Scientist: The target is a TetR-family bacterial regulatory protein from Lachnospiraceae: MSGFTKEIIAKTFTELLDEKPMSKITVKDIVERCGVNRNTFYYHFKDIPDVVEFILKKKWDEILEHPQDRASILECMEEMADLVRNNRKVMFNVYRSVKKDTFLFYMNEISNYIIMEYFRKNADQFDLDEGEIRILIQYYKCLFMGFLMEWLDNNLKSDFGEEMRQASRLFEKHPELHAVLNRSE

The starting nanobody, numbered sequentially, is: EVQLLESGGGLVQPGGSLRLSCAASGRTAFLIAMGWFRQAPGKGREFVATIYWYSGITYYGDSVKGRFTISRDNSKNTAYLQMNSLRAEDTAVYYCAAIRPISLFFDYPEKYDYWGQGTQVTVSS

Backbone model:
């Protein structure tokens, strides 16, 4: 039943994170709310950042549950944006609680993971070697992070998920936007 | 499937240097991080160093910080551990390891999915 205990702890932490910044949540707060002791917490998790890792992997696994159903990497990235938007209060409480460099590290590694998993599960559809796949993972990760950082720098005022959807539709309608421009001169 | 192959171990005198290599083969584009752990007789695996493959960010165990440097060569799918100012307590089997799924807990052996077979480093006069 250790899986249930990890999920109870994670659920409790998520509820607390919806109420207050991560910096104000202690292991004591978590164990008191969910009715386990400190030893049980530390049996399953090293610390609170380890709980965060567990939660994020579960959330992103929901996006990846049906990878073969997605038409494109751009659709995957739209779902990533929707997940961030639908959890903006939690995201803001984490963002407020950590140094910017730490937040960027988390978001970069999560974005790498999701984009990696898209390509891993769809690799047979592409005639690409490992080096080419590595370049595409980096490319799409930087694109997503660019939109995310603009959104964060604009104090969450824009709808960057909708901006990404609009960009995706433009590329689908106008695939020549990525074409090498030929000059008649 | 990823396979890891360590090389570069051996016998060295205190104060000397060694460079370990870990070559990765297989589906290497999907690795998050590569690093080293070490195990002395009768002890658990101790974190030595990790490099996050795409960001290039590095982390070191407290006992080796300032003496060891981890690096990578993407074109060869290889990570390197430069070990300087070696001491007797650095004597151990050194294991290369890699993470595929996301992990921010680079210093926990349980987070690593792939392991090499190990290379012996012995520091003695």
């Amino acid at each position: 039943m250790s899986g249930f205990t990890k999920e109870i702890i994670a659920k409790t932490f998520t509820e607390l994170l919806d109420e207050k910044p991560m910096s104000k949540i202690t292991v004591k707060d978590i164990v008191e709310r969910c009715g386990v002791n400190r030893n049980t917490f530390y049996y399953h998790f090293k610390d609170i950042p380890d709980v965060v890792e567990f939660i994020l992997k579960k959330k992103w696994d929901e996006i990846l549950e049906h990878p073969q159903d997605r038409a494109s990497i751009l659709e995957c990235m739209e779902e990533m944006a929707d997940l961030v938007r639908n959890n903006r209060k939690v995201m803001f409480n984490v963002y407020r609680s950590v140094k910017k460099d730490t937040f960027l590290f988390y978001m970069n590694e999560i974005s790498n993971y999701i984009i990696m998993e898209y390509f891993r599960k769809n690799a047979d559809q592409f005639d690409l070697d490992e080096g080419e796949i590595r370049i595409l993972i980096q490319y799409y990760k930087c694109l997503f992070m660019g939109f995310l950082m603009e959104w964060l720098d604009n104090n969450l005022k824009s709808d960057f998920g909708e901006e990404m959807r609009q960009a995706s539709r433009l590329f689908e309608k106008h695939p020549e936007l990525h074409a090498v421009l030929n000059r008649s001169e | 499937e990823v396979q890891l192959l360590e090389s570069g171990g051996g016998l060295v005198q205190p104060g000397g240097s060694l460079r370990l290599s870990c070559a990765a083969s297989g589906r290497t584009a999907f690795l998050i991080a590569m690093g080293w752990f070490r195990q002395a007789p009768g002890k658990g695996r101790e974190f030595v160093a990790t490099i996050y493959w795409y960001s290039g960010i590095t982390y070191y165990g407290d006992s080796v910080k300032g003496r060891f440097t981890i690096s990578r060569d993407n074109s060869k799918n290889t990570a390197y551990l430069q070990m300087n100012s070696l001491r007797a307590e650095d004597t151990a089997v050194y294991y290369c390891a890699a993470i595929r799924p996301i992990s921010l807990f680079f210093d926990y052996p349980e987070k690593y999915d792939y392991w090499g077979q190990g290379t012996q480093v012995t520091v003695s006069s």

Colleague: Every structure and every effect on binding here is a computed prediction, not a measurement.

Scientist: The first trial changes the binder's arginine 27 to threonine and tyrosine 108 to isoleucine. Arg27, in CDR1, forms a salt bridge with target Glu130; Tyr108, in CDR3, has no steady contact. True or false: this variant would outperform the starting design.

Colleague: False, it is predicted to underperform, and has no reliable pose. Threonine cannot keep the salt bridge, which may matter, but either mutation could be responsible.

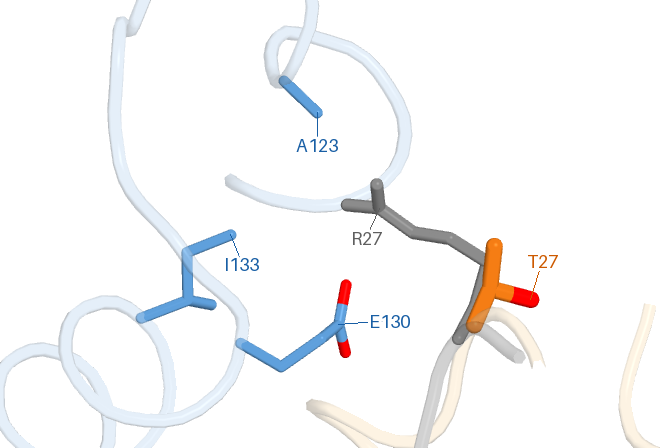
Arginine 27 to threonine on the earlier pose, near target Ala123, Glu130 and Ile133, with the old side chain gray, the new orange and target residues blue. The close-ups each come from a single predicted structure, whose polar contacts are dashed; the text follows the consensus of the predictions, so the two can differ.

Scientist: Characterise the effect of serine 55 to asparagine with serine 103 to asparagine. Ser55, in CDR2, grazes target Glu109; Ser103, in CDR3, has no steady partner.

Colleague: Unfavourable: predicted binding suffers. The variant cannot be placed confidently, and such sparse contacts don't explain why.

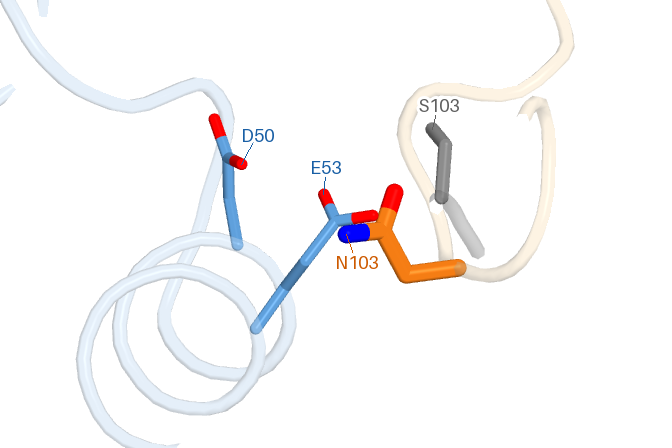
Serine 103 to asparagine on the earlier pose, near target Asp50 and Glu53.

Scientist: Pro101, in CDR3, only brushes target Tyr113. Weaker or stronger: the binder with proline 101 to glutamate?

Colleague: Much stronger, by prediction, so it becomes the running best. Glu101 forms a salt bridge with target Lys57, and the binder's Phe105 now rests against target Glu53. The new charge pair probably anchors the loop, outweighing contacts lost at binder Thr28 and Tyr54.

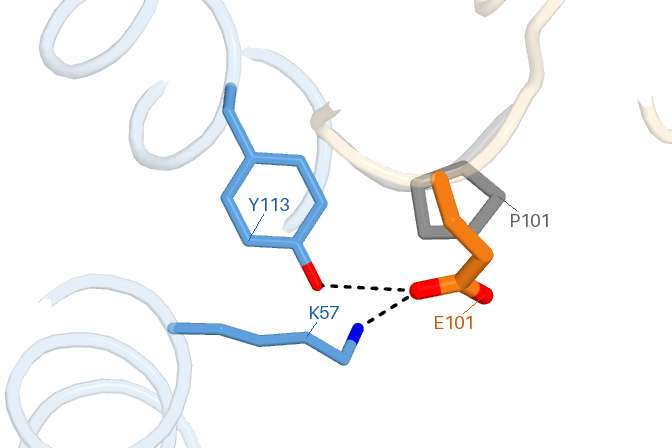
Proline 101 to glutamate, with target Lys57 and Tyr113.

Scientist: Next come tyrosine 54 to valine and glutamate 110 to leucine. Tyr54, in CDR2, lies against target Asn112, Arg134, Ile137 and Gln138; Glu110, in CDR3, pairs with target Lys46. Do they improve complementarity?

Colleague: No, predicted binding worsens greatly, with no dependable pose. Valine lacks the ring's reach and leucine lacks the charge, so either loss could contribute.

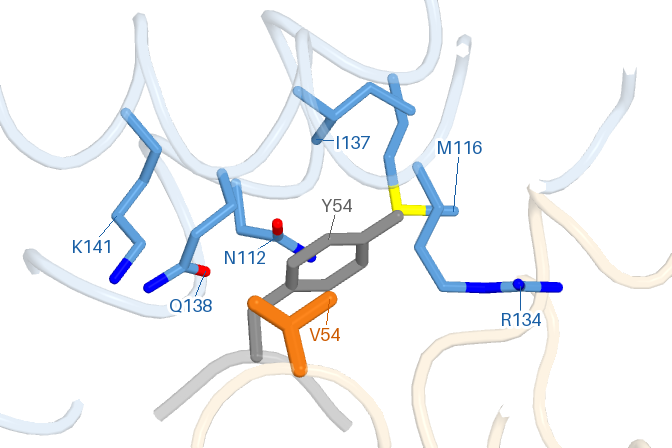
Tyrosine 54 to valine, with target Asn112, Met116, Arg134, Ile137, Gln138 and Lys141.

Scientist: In CDR3, Phe105 touches target Pro49, Asp50 and Glu53, while Phe106 has no steady contact. If phenylalanine 105 to histidine and phenylalanine 106 to proline were the only differences from the running best, would binding remain the same?

Colleague: No, it is expected to increase, and both carry forward. His105 stays against target Pro49 and Asp50, and hydrogen-bonds to Asp47 and the Asp50 backbone. A polar ring plausibly suits this acidic patch. Pro106 makes no steady contact but might stiffen the loop, so the credit cannot be divided.

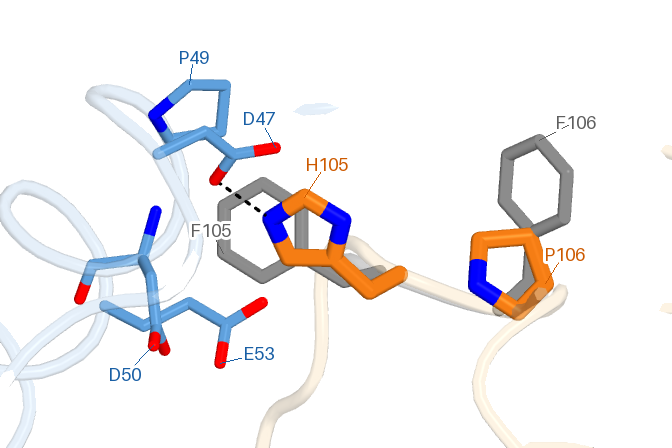
Phenylalanine 105 to histidine and phenylalanine 106 to proline, with target Asp47, Pro49, Asp50 and Glu53.

Scientist: Binder Glu110 forms a salt bridge with target Lys46, and binder Lys111 with target Asp50 and Glu53. True or false: glutamate 110 to tyrosine with lysine 111 to tyrosine would outperform the running best.

Colleague: False, it is predicted to fall far short. Neither tyrosine finds a steady partner, and binder His105 loses its hydrogen bonds. The charges probably help hold CDR3 against this patch.

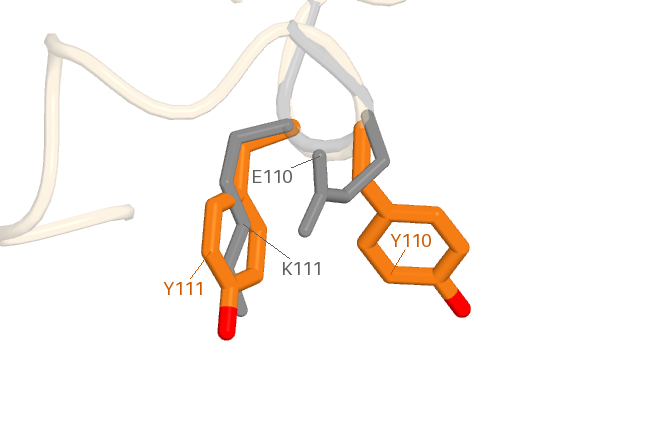
Lysine 111 to tyrosine and glutamate 110 to tyrosine, with the old binder laid onto the new pose and no target residue close enough to draw.

Scientist: Characterise threonine 28 to serine, tyrosine 52 to glutamine and tyrosine 54 to arginine together. Thr28, in CDR1, makes a backbone hydrogen bond to target Glu130. Tyr52, in CDR2, meets target Phe105 and Glu109, and Tyr54 meets target Asn112, Met116, Arg134, Ile137 and Gln138.

Colleague: Very unfavourable: predicted binding drops sharply, and no trustworthy pose emerges. Aromatic packing is given up, and Arg54 may be repelled by target Arg134 and Lys141, though no mutation is isolated.

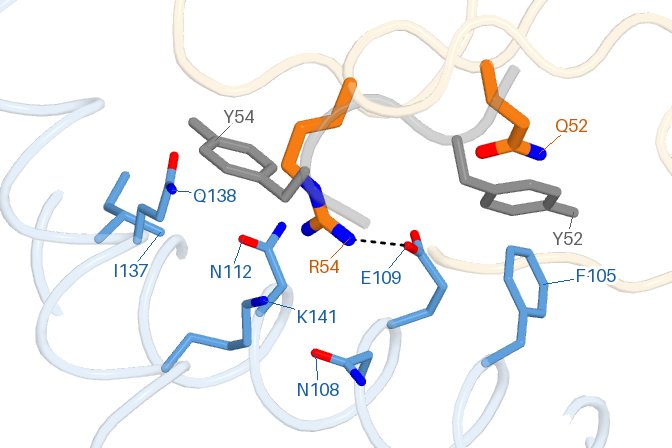
Tyrosine 54 to arginine and tyrosine 52 to glutamine, with target Phe105, Asn108, Glu109, Asn112, Ile137, Gln138 and Lys141.

Scientist: Now isoleucine 32 to leucine, tyrosine 54 to aspartate and leucine 104 to phenylalanine. Ile32, in CDR1, touches target Tyr113 and Met116. Tyr54 has those same contacts as before, and Leu104, in CDR3, touches target Glu53, Phe105 and Tyr106. Weaker or stronger?

Colleague: Stronger in the prediction, and all three are kept. Leu32 retains its partners. Asp54 hydrogen-bonds to target Asn108 and forms a salt bridge with Lys141, despite the like charge of Glu109 nearby. Phe104 keeps a backbone hydrogen bond to target Glu53 and extends to Glu109 and Ile110. The charge pairing or the larger ring could explain the gain; evidently position 54 need not be aromatic.

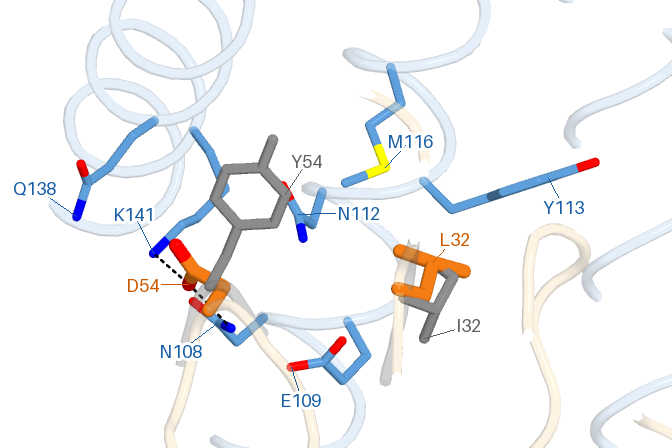
Tyrosine 54 to aspartate and isoleucine 32 to leucine, with target Asn108, Glu109, Asn112, Tyr113, Met116, Gln138 and Lys141.

Scientist: In CDR3, Ile102 contacts target Lys57, Ile110 and Tyr113, while Asp113 has no steady partner. Does isoleucine 102 to phenylalanine with aspartate 113 to glutamate improve complementarity?

Colleague: Yes, modelled binding improves, making this the running best. Phe102 nestles among target Trp60, Tyr106, Glu109, Ile110 and Tyr113, while binder Phe104 shifts toward target Pro49. Binder Glu113 has no steady contact, so filling that aromatic pocket is the likelier cause, though it isn't tested alone.

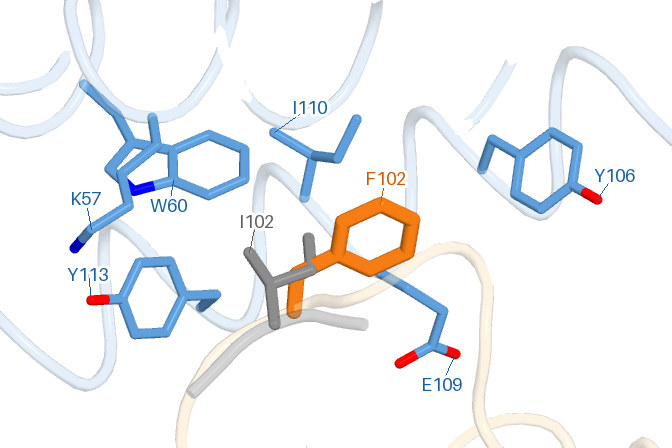
Isoleucine 102 to phenylalanine, with target Lys57, Trp60, Tyr106, Glu109, Ile110 and Tyr113.

Scientist: Phe30, in CDR1, sits among target Met116, Phe119, Arg120, Ile133 and Ile137. With phenylalanine 30 to leucine alone, would binding remain the same?

Colleague: No, it is predicted to decrease. Leu30 keeps target Met116 and Arg120 but loses Phe119, Ile133 and Ile137. It seems too small to fill this hydrophobic pocket.

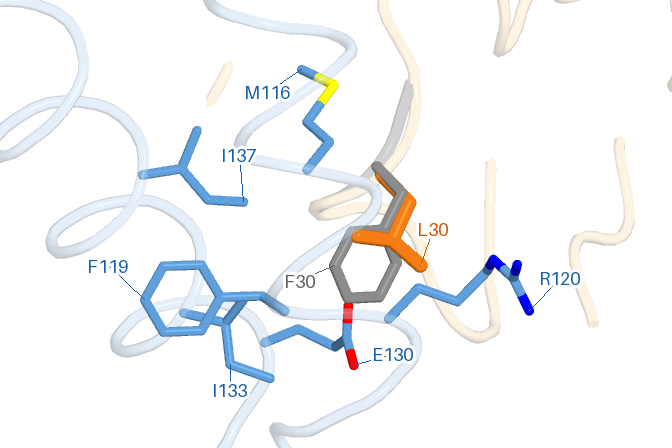
Phenylalanine 30 to leucine, with target Met116, Phe119, Arg120, Glu130, Ile133 and Ile137.

Scientist: Binder Asp54 bonds to target Asn108 and Lys141, and binder His105 to target Asp47. True or false: aspartate 54 to serine with histidine 105 to tyrosine would outperform the running best.

Colleague: False, it is expected to do far worse. Ser54 keeps target Asn108 and touches Asn112, but loses the salt bridge. Tyr105 merely skims target Asp61, and binder Arg100 and Glu101 lose their salt bridges too. CDR3 appears displaced, though this trial cannot separate the mutations.

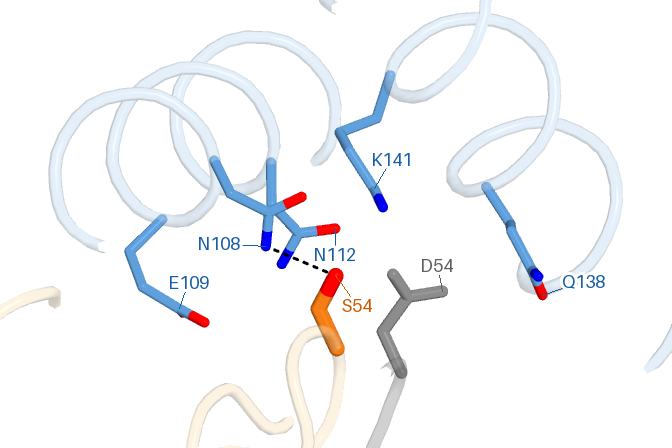
Aspartate 54 to serine, with target Asn108, Glu109, Asn112, Gln138 and Lys141.

Scientist: Characterise the effect of leucine 31 to isoleucine. Leu31, in CDR1, only grazes target Met116.

Colleague: Neutral: predicted binding is essentially unaltered, so leucine stays. Ile31 makes the same glancing contact, and a similar side chain at the margin probably matters little.

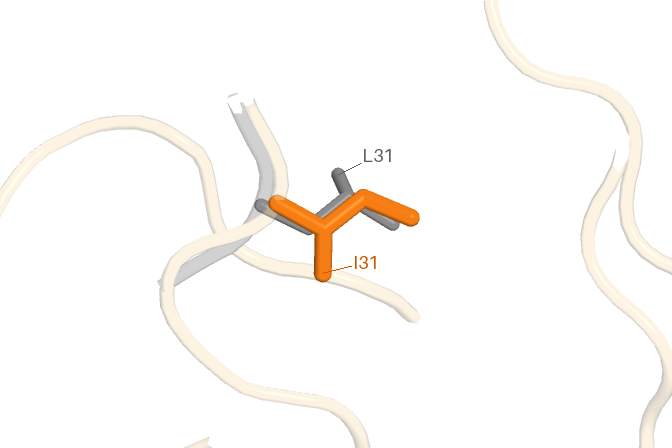
Leucine 31 to isoleucine, with no target residue close enough to draw.

Scientist: Gly26, in CDR1, brushes target Glu130. Arg100, in CDR3, pairs with target Glu117 but also leans against the like-charged Arg120. Weaker or stronger: glycine 26 to valine with arginine 100 to aspartate?

Colleague: Weaker, as computed. Asp100 gains a salt bridge with target Arg120 but gives up Glu117. Val26 has no steady contact, and binder Arg27 loses its bridge to target Glu130. Valine may distort CDR1, so the charge reversal cannot be judged alone.

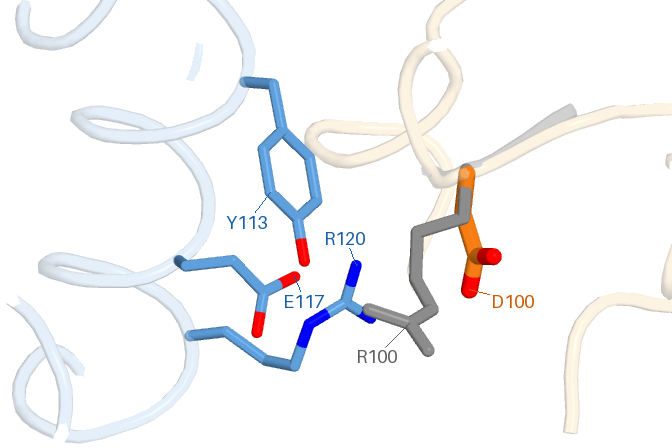
Arginine 100 to aspartate, with target Tyr113, Glu117 and Arg120.

Scientist: Binder Ser103 now hydrogen-bonds to target Glu53, and binder Tyr108 both bonds to and rests against target Lys46. Does serine 103 to tyrosine with tyrosine 108 to asparagine improve complementarity?

Colleague: No, predicted binding worsens. Tyr103 touches target Glu53 without the hydrogen bond, Asn108 has no steady partner, and binder Phe102 slips off target Trp60 and Tyr113. Extra bulk at 103 or lost reach at 108 may unseat the loop.

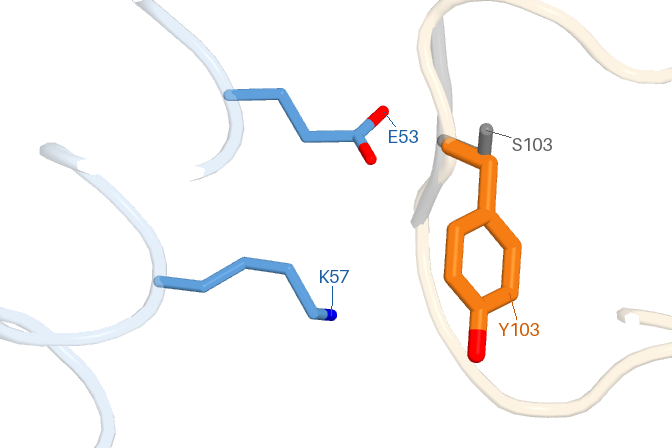
Serine 103 to tyrosine, with target Glu53 and Lys57.

Scientist: Binder His105 hydrogen-bonds to target Asp47. If histidine 105 to tyrosine were the only difference, would binding remain the same?

Colleague: No, it is predicted to fall steeply. Tyr105 holds no steady contact, binder Glu101 loses target Lys57, and binder Ser103 loses its bond to target Glu53. Histidine's compact polar ring apparently helps position CDR3. This mutation could by itself account for the earlier drop when paired with Ser54.

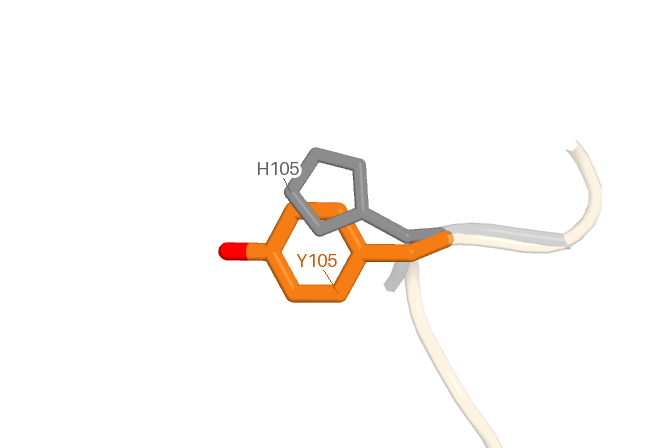
Histidine 105 to tyrosine, with the old binder laid onto the new pose and no target residue close enough to draw.

Scientist: Which design is best overall?

Colleague: The one carrying Leu32, Asp54, Glu101, Phe102, Phe104, His105, Pro106 and Glu113. It is predicted to bind far better than the start, with a confidently modelled interface: EVQLLESGGGLVQPGGSLRLSCAASGRTAFLLAMGWFRQAPGKGREFVATIYWDSGITYYGDSVKGRFTISRDNSKNTAYLQMNSLRAEDTAVYYCAAIREFSFHPDYPEKYEYWGQGTQVTVSS

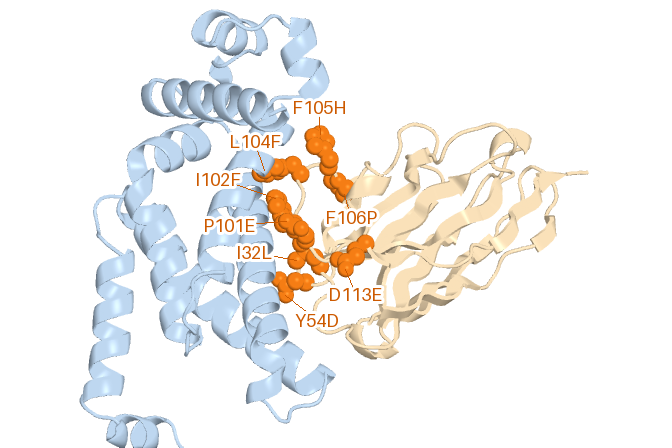
The final complex, with the target pale blue, the binder pale orange and side chains that differ from the start as orange spheres.

Scientist: What does this target want from a binder?

Colleague: The predictions favor aromatic anchors supported by matched polar groups. Single mutations give the clearest evidence: phenylalanine at binder position 30 for the pocket around target Phe119, glutamate at 101 for target Lys57, and histidine at 105 for target Asp47.

Combined mutations suggest phenylalanines at binder positions 102 and 104, around target Tyr106, and aspartate at 54, facing target Lys141. They also favor keeping the binder's Arg27 for target Glu130, Tyr52 for target Phe105, Ser103 and Lys111 for target Glu53, and Tyr108 for target Lys46.

The predictions argue against shrinking binder position 30 or putting tyrosine at 105 and, less certainly, against placing a positive charge at 54 or removing the charges at 110 and 111.